Designing a Minibinder Against the Charged Face of a DUF1876 Domain

The target was a DUF1876 domain-containing protein from unclassified Streptomyces, and the sequence used may be one domain of it. The site posed a problem of alternating charge. Acidic residues lay at one edge (D14 and D16) and on a helix (D64 and E67), while basic residues (K21, R35, K39) projected from the strands between them. Small or uncharged residues such as A23, L34, H37, Q68 and A71 filled the gaps. A binder had to set the right charge against each patch and still bury some surface. The starting design, a minibinder of 77 residues, met the site with its second and third helices. Every structure and every verdict below is a prediction model's reading of the interface, not a laboratory result.

Target sequence: MVEVAGWHVEIEFDEDETHTKAAALLRLRDGAELRAHGKATRDRKDPDERRIGEELAGARALTDLAEQLTAKAQGEVKELRRQ

Starting design: SEQEEAEARVLRELREFAEEILTRPPESPEEEDEADRRFDYLRARMRRIGASAELYQFYSSLYDLFDAKAREWRARQ

Co-folded model of the target and the binder:
Amino acid sequence: MVEVAGWHVEIEFDEDETHTKAAALLRLRDGAELRAHGKATRDRKDPDERRIGEELAGARALTDLAEQLTAKAQGEVKELRRQ
Amino acid sequence: SEQEEAEARVLRELREFAEEILTRPPESPEEEDEADRRFDYLRARMRRIGASAELYQFYSSLYDLFDAKAREWRARQ
């Protein structure tokens, strides 16, 4: 039997005249909910600048999320070693 | 330990920043940008010290609060 497991990361964007903000949400099987953030600054409302802003903000949010996951896993490893 | 002391210093700065956000929330794009730069600075320090998951959770909750306050101000304009 092959089991398929995975994460679903949801990213939402919030735009204003000069910024693109990204919020990433990941719900883990242990019930933990990780919320991460990223931001990019834009000089104007060019459609290409909006797309690039979303790419940068999203990438930064995902990087933030990865750091949170790493910290969580490292803490769990430390706890296992104490047991 | 040295790592525990470094984490405590970042946590103290985050708590002070939280008090500032609650009592003097951002009321201009310039203040919003300044607050974002402080978050970036603290985040970089957290990365360098290998911050705990708990410190990251506090940081994220504080960022959510800041973002909500900025939205409230923009809605009043």
């Amino acid at each position: 039997m092959v089991e398929v497991a995975g994460w679903h990361v949801e990213i939402e964007f919030d735009e204003d005249e000069t910024h693109t903000k990204a919020a990433a949400l990941l719900r883990l099987r242990d019930g933990a909910e990780l919320r991460a953030h990223g931001k990019a600054t834009r000089d104007r409302k060019d459609p290409d600048e909006r797309r690039i802003g979303e790419e940068l903000a999203g990438a930064r949010a995902l990087t933030d999320l990865a750091e949170q996951l790493t910290a969580k896993a490292q803490g769990e490893v430390k706890e296992l070693r104490r047991q | 330990s040295e790592q525990e002391e470094a984490e405590a210093r970042v946590l103290r700065e985050l708590r002070e920043f939280a008090e500032e956000i609650l009592t003097r929330p951002p009321e201009s794009p310039e203040e919003e940008d300044e607050a974002d730069r402080r978050f970036d600075y603290l985040r970089a320090r957290m990365r360098r010290i290998g911050a705990s998951a708990e410190l990251y959770q506090f940081y994220s909750s504080l960022y959510d609060l800041f973002d909500a306050k900025a939205r409230e101000w923009r809605a009043r304009q």

1. Tried A51→R with S61→A; binding to the target dropped sharply, per the model. A51 sat in the loop before the binder's third helix and made only slight contact with the target's A71. S61, on that helix, hydrogen-bonded to the target's R35. The pose of the edited binder was too uncertain to read new contacts from. S61→A removed a polar group that R35 had used, which may have contributed, but the two edits were not separated. The starting design remained the working design.

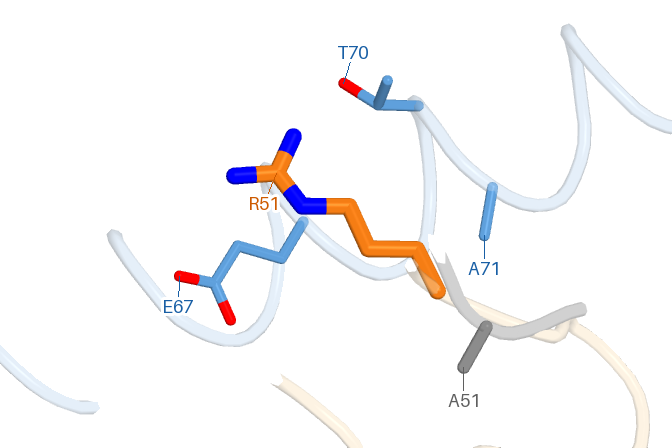
Close-up of A51→R, with the old side chain in gray, the new one in orange and the target's E67, T70 and A71 in blue. These views use one predicted model apiece and draw its polar contacts as dashes; the text follows the consensus of the predictions, so the two can differ.

2. Assessed Y63→H with R71→Q, both on helix 3; the binder was predicted to perform about like the working design. Y63 had packed against the target's H37, and H63 still did. R71 had formed a salt bridge with the target's D14, whereas Q71 held no steady contact. Elsewhere, the binder's R43 gave up its salt bridge with E67 and hydrogen-bonded to the backbone of H37, while S60 came to pack on R35. The likeliest reading is that one aromatic ring stood in for another at position 63. The working design was unchanged.

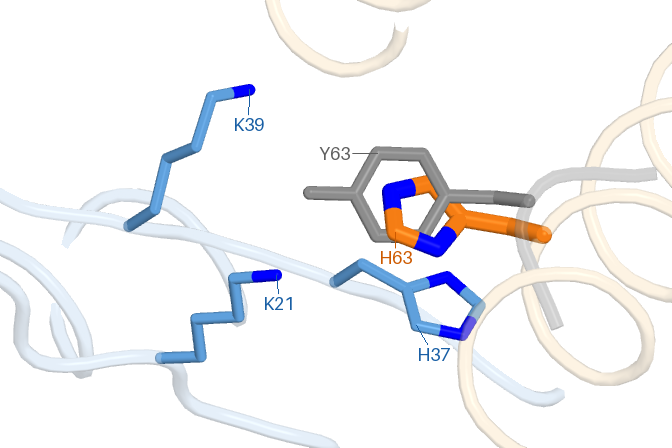
Close-up of Y63→H, with the target's K21, H37 and K39.

3. S60→G and D67→M vs. the working design: stronger, by prediction. Both positions lay on helix 3. S60 had hydrogen-bonded to Q68 and to the backbone of R35 on the target; G60 only grazed R35 and H37. D67 had formed a salt bridge with K21, and M67 packed on D14 instead. The binder's R74 also gained a salt bridge with D14, though some packing by R43, R47 and A53 was lost. The contacts do not fully explain the gain; the larger, uncharged methionine may have helped by covering more surface. Both edits were carried into the working design.

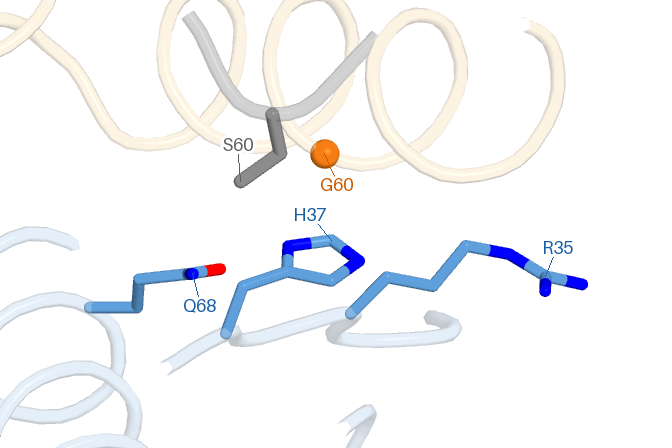
Close-up of S60→G, with the target's R35, H37 and Q68.

4. Tried D36→V with R71→Y; binding to the target fell steeply, per the model. In the working design D36, on helix 2, formed salt bridges with both K21 and K39 of the target, and R71, on helix 3, paired with D14. No dependable pose was predicted for the edited binder, so its contacts could not be compared. Each edit replaced a charged side chain with an uncharged one opposite a target residue of opposite charge, a plausible reason for the loss. Neither edit was kept.

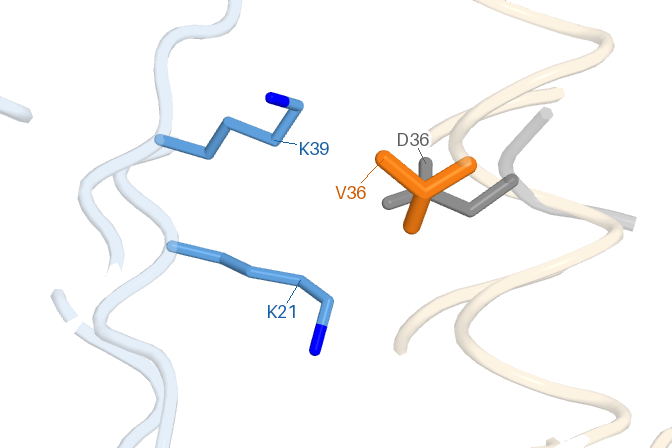
Close-up of D36→V, with the target's K21 and K39.

5. Assessed D36→N with A51→L; the binder was predicted to underperform the working design by a wide margin. D36 again gave up its place between the target's K21 and K39, this time to a side chain of similar size that carried no charge. L51, in the loop, replaced an alanine that had only brushed A71. The model again offered no trustworthy placement. The missing negative charge at position 36 is a reasonable suspect, but the larger loop residue cannot be excluded. The working design stood.

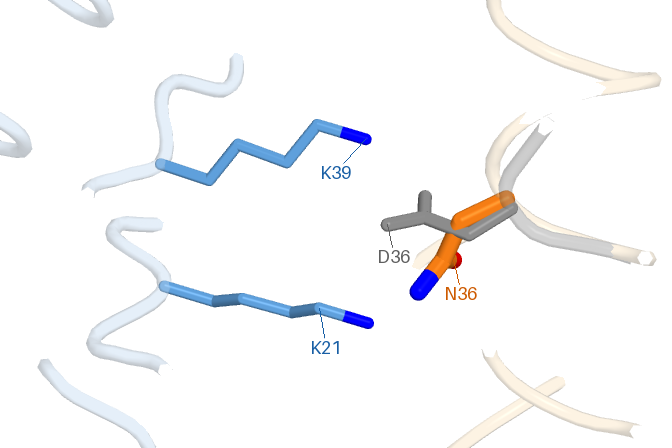
Close-up of D36→N, the variant laid onto the earlier design's pose, with the target's K21 and K39.

6. D40→Q and F66→E vs. the working design: much weaker, by prediction. D40, one turn along helix 2 from D36, had formed a salt bridge with the target's K39; Q40 made no steady contact. F66, on helix 3, touched K21 only lightly, and E66 did the same. The binder's D36 also lost its salt bridge with K21. Losing the charge at position 40 probably weakened the hold on K39, although the share due to F66→E is unknown. Both edits were dropped.

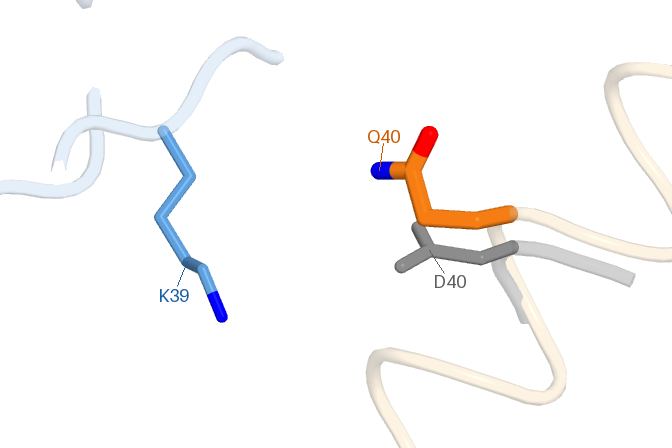
Close-up of D40→Q, with the target's K39.

7. Tried D36→F with R74→A; binding to the target dropped heavily, per the model. F36 still packed on K21 and K39 but could not form the salt bridges that D36 had made with them. On helix 3, R74 had paired with the target's D14, and A74 reached nothing steadily. The binder's R47 gained packing on E67. Contact alone apparently did not replace charge pairing, but with ion pairs lost at both positions, the edits share the blame. The working design was retained.

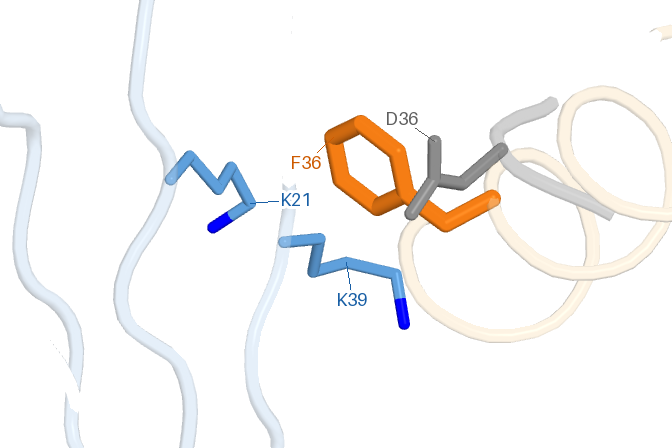
Close-up of D36→F, with the target's K21 and K39.

8. Assessed D40→Y with R43→E; the binder was predicted to fall far short of the working design. Both residues lay on helix 2. D40 had paired with the target's K39, and R43 had formed salt bridges with D64 and E67. The predicted pose was too unsure to show what replaced them. R43→E put a negative charge where the target already presented two, so repulsion is a likely contributor, alongside the loss of charge at position 40. The edits were not carried forward.

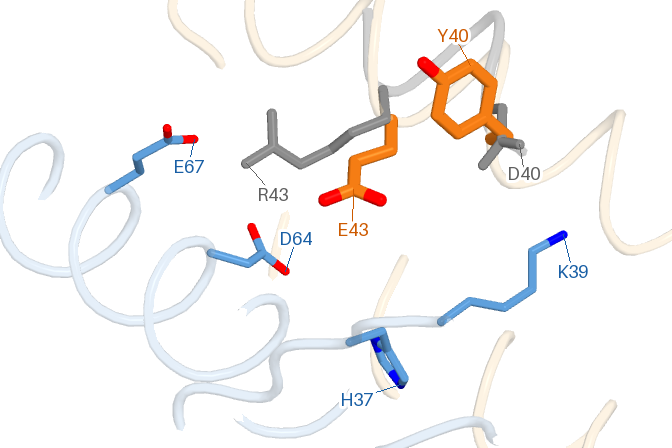
Close-up of R43→E and D40→Y, with the target's H37, K39, D64 and E67.

9. R47→N and M67→K vs. the working design: much weaker, by prediction. R47, on helix 2, had formed a salt bridge with the target's E67, and M67, on helix 3, had packed on D14. With the edits in place the model did not settle on a reliable pose. Asparagine is shorter than arginine and uncharged, so it could not have kept the ion pair with E67; how much M67→K added is unclear. The working design did not change.

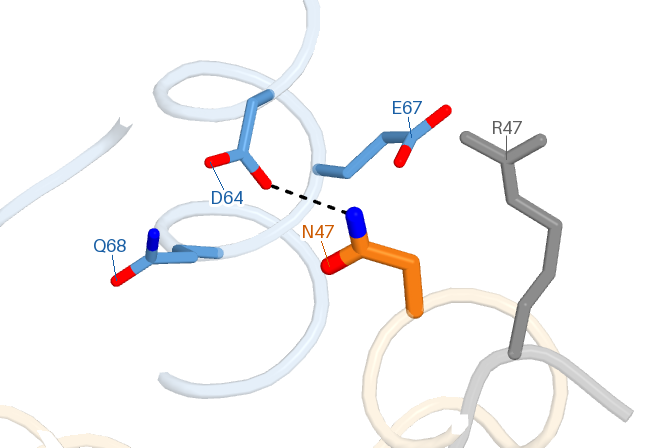
Close-up of R47→N, with the target's D64, E67 and Q68.

10. Tried E20→D with Q57→A; binding to the target held steady, per the model. E20, on helix 1, had no steady contact with the target, and neither did D20. Q57, on helix 3, had lightly touched E33 and L34, and A57 lost even that. So little contact was at stake that a small effect is unsurprising. With no predicted advantage, the edits were left out of the working design.

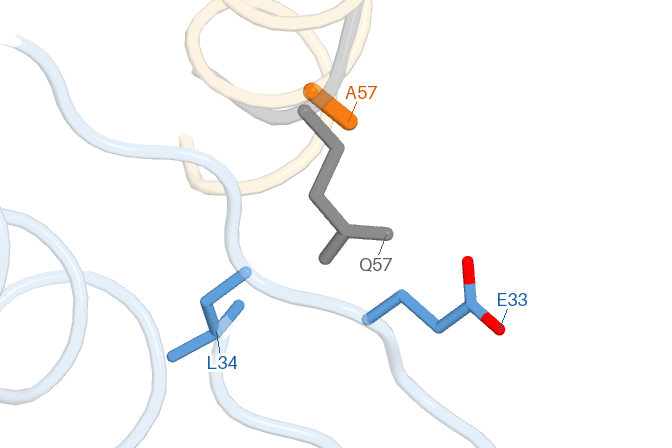
Close-up of Q57→A, with the target's E33 and L34.

11. Assessed P29→R with R47→K, both on helix 2; the binder was predicted to outperform the working design. P29 had made no steady contact, whereas R29 formed a salt bridge with the target's D16. K47 kept the salt bridge with E67 that R47 had made. The new ion pair at D16 is the most visible change and may account for the improvement, though the edits were not tested apart. Both entered the working design.

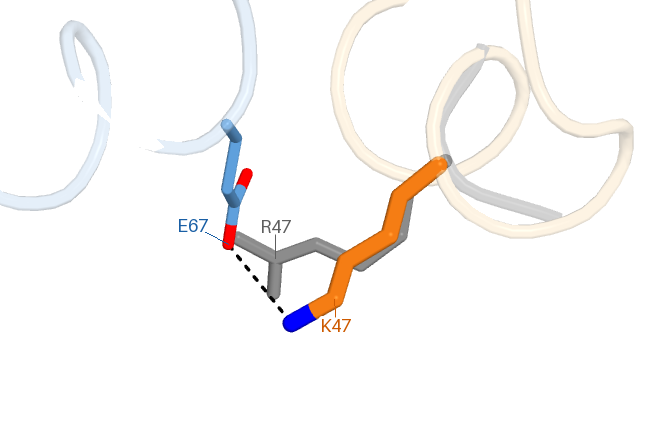
Close-up of R47→K, with the target's E67.

12. R71→Q and R74→V vs. the working design: much weaker, by prediction. Both arginines, on helix 3, had formed salt bridges with the target's D14. Q71 kept a hydrogen bond to it, while V74 had no steady contact. The pair of edits thus removed both positive charges facing D14, which probably explains much of the loss. R71→Q had also appeared in step 2, beside a different edit and in an earlier design, without a clear penalty. The working design stayed as it was.

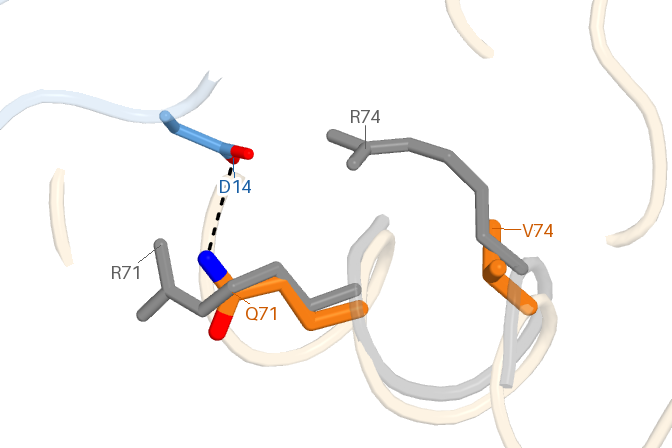
Close-up of R71→Q and R74→V, with the target's D14.

13. Tried D36→Q with S61→Q; binding to the target dropped sharply, per the model. Q36 hydrogen-bonded to K21 and packed on K39, keeping contact with both lysines but losing the two salt bridges of D36. On helix 3, Q61 grazed R35 much as S61 had. Since the contact at position 61 hardly changed, the lost charge at position 36 is the likelier cause, though not a proven one. Neither edit was adopted.

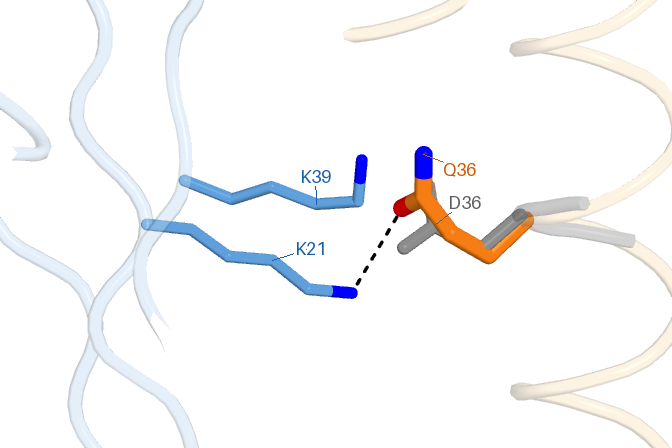
Close-up of D36→Q, with the target's K21 and K39.

14. Assessed D36→S with R71→H; the binder was predicted to underperform the working design badly. S36 kept a hydrogen bond to the target's K39 but lost contact with K21. H71 still packed on D14 and hydrogen-bonded to it, without the salt bridge of R71. Serine is both shorter than aspartate and uncharged, which fits the weaker hold on the lysines. The change at position 71 may also have contributed. The working design was kept.

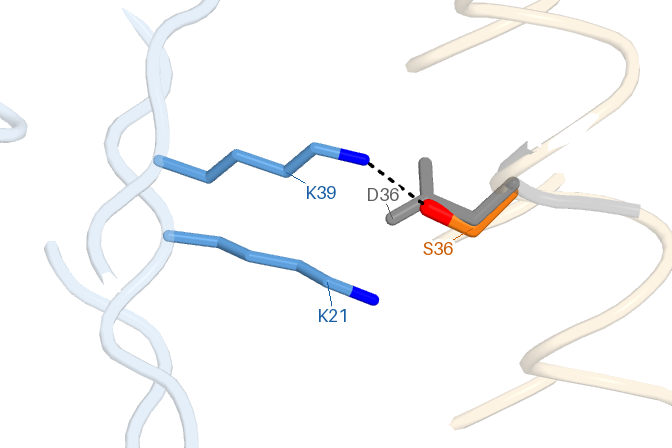
Close-up of D36→S, with the target's K21 and K39.

15. K47→I and R74→K vs. the working design: about equivalent, by prediction. On helix 2, K47 had formed a salt bridge with the target's E67, and I47 barely reached that residue. On helix 3, R74 had paired with D14, while K74 packed on D16 and formed a salt bridge with it. The positive charge at position 74 thus found another acidic partner, which may have offset the loss at position 47. The edits were not carried forward.

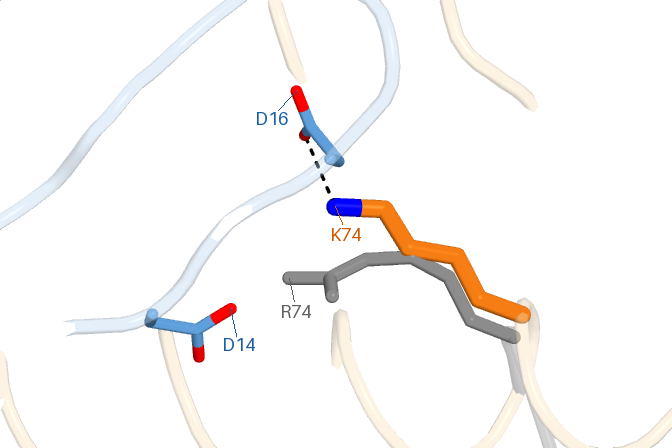
Close-up of R74→K, with the target's D14 and D16.

16. Tried Y56→V with M67→Q, both on helix 3; binding to the target fell steeply, per the model. Y56 had packed on Q68 and A71, and V56 kept only Q68. M67 had packed on D14 and K21, and Q67 touched them only lightly. The binder's R43 also lost its salt bridge with E67. Valine is smaller than tyrosine and has no ring, so reduced burial is a reasonable explanation, but the two edits cannot be ranked against each other. The working design remained in place.

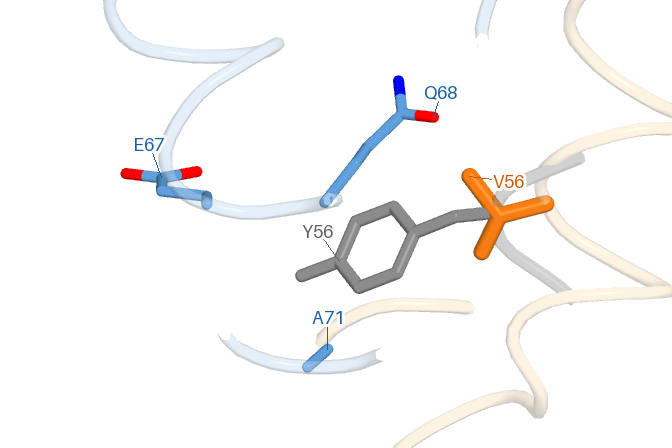
Close-up of Y56→V, with the target's E67, Q68 and A71.

17. Assessed R9→E with R71→K; the binder was predicted to outperform the working design. Position 9, on helix 1, had no steady contact with the target before or after. On helix 3, K71 still packed on D14 but no longer formed the salt bridge that R71 had. The binder's M67 shifted its packing from K21 to A23. These contacts do not clearly explain the gain, and neither edit can claim it alone. Both were taken into the working design.

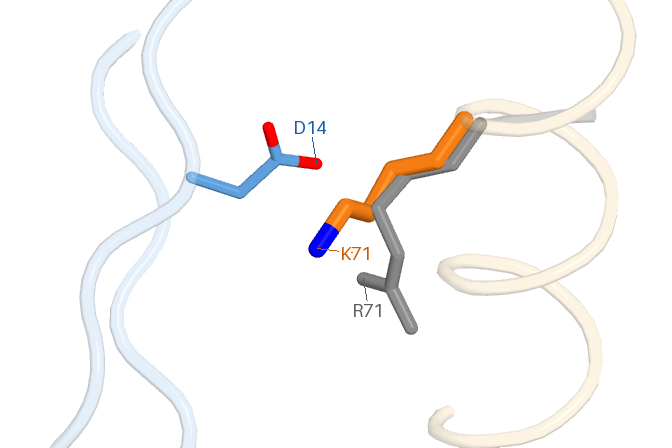
Close-up of R71→K, with the target's D14.

The working design after step 17 was the best overall, and it was predicted to be far better than the starting design. It carried S60→G, D67→M, P29→R, R47→K, R9→E and R71→K, and its interface was modelled with confidence.

Final design: SEQEEAEAEVLRELREFAEEILTRPPESREEEDEADRRFDYLRARMKRIGASAELYQFYGSLYDLFMAKAKEWRARQ

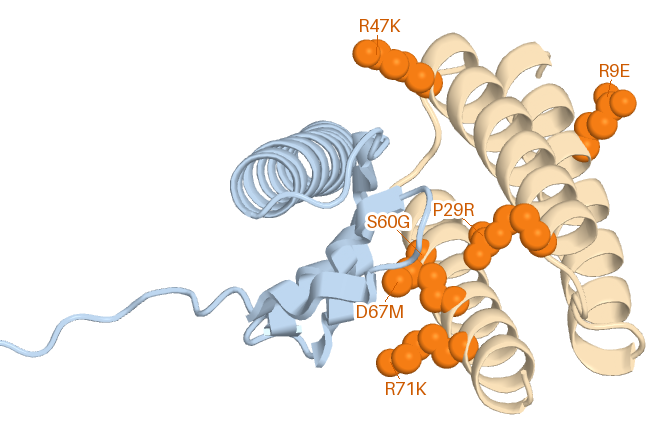
The whole final complex, with the target in pale blue, the binder in pale orange and the side chains that differ from the start shown as orange spheres.

What this target wants, as far as the predictions go, is a binder whose charges mirror its own. Helix 2 carries much of that pattern. The predictions favor aspartate at position 36, facing K21 and K39: valine, asparagine, phenylalanine, glutamine and serine all came with large predicted losses, though each was tested beside a second edit. Aspartate at position 40, opposite K39, also looks worth keeping, with the same caution. A positive side chain suits position 43, facing D64 and E67, and glutamate there is best avoided. Arginine at position 29 can reach D16. At position 47, lysine served well against E67, but isoleucine was tolerated beside R74→K, so charge there seems helpful rather than essential.

On helix 3, position 74 favors a positive side chain that can reach D14 or D16: lysine was tolerated, while alanine and valine appeared only in much weaker pairs. Position 71 is less clear. Lysine appeared in the final improvement, and glutamine came out neutral once and poorly once, depending on its companions. Methionine at position 67 was part of a predicted gain, while lysine and glutamine there accompanied large losses, so an apolar side chain is the safer choice. An aromatic ring is favored at position 63, against H37, and tyrosine at position 56, against Q68 and A71, although its one replacement was tested with another edit.

The main things to avoid are uncharged residues facing the lysines, negative charge facing D64 and E67, and the loss of both positive charges near D14. Larger residues at position 51 also carry risk, since arginine and leucine there both coincided with large predicted losses, but their partners leave the cause open.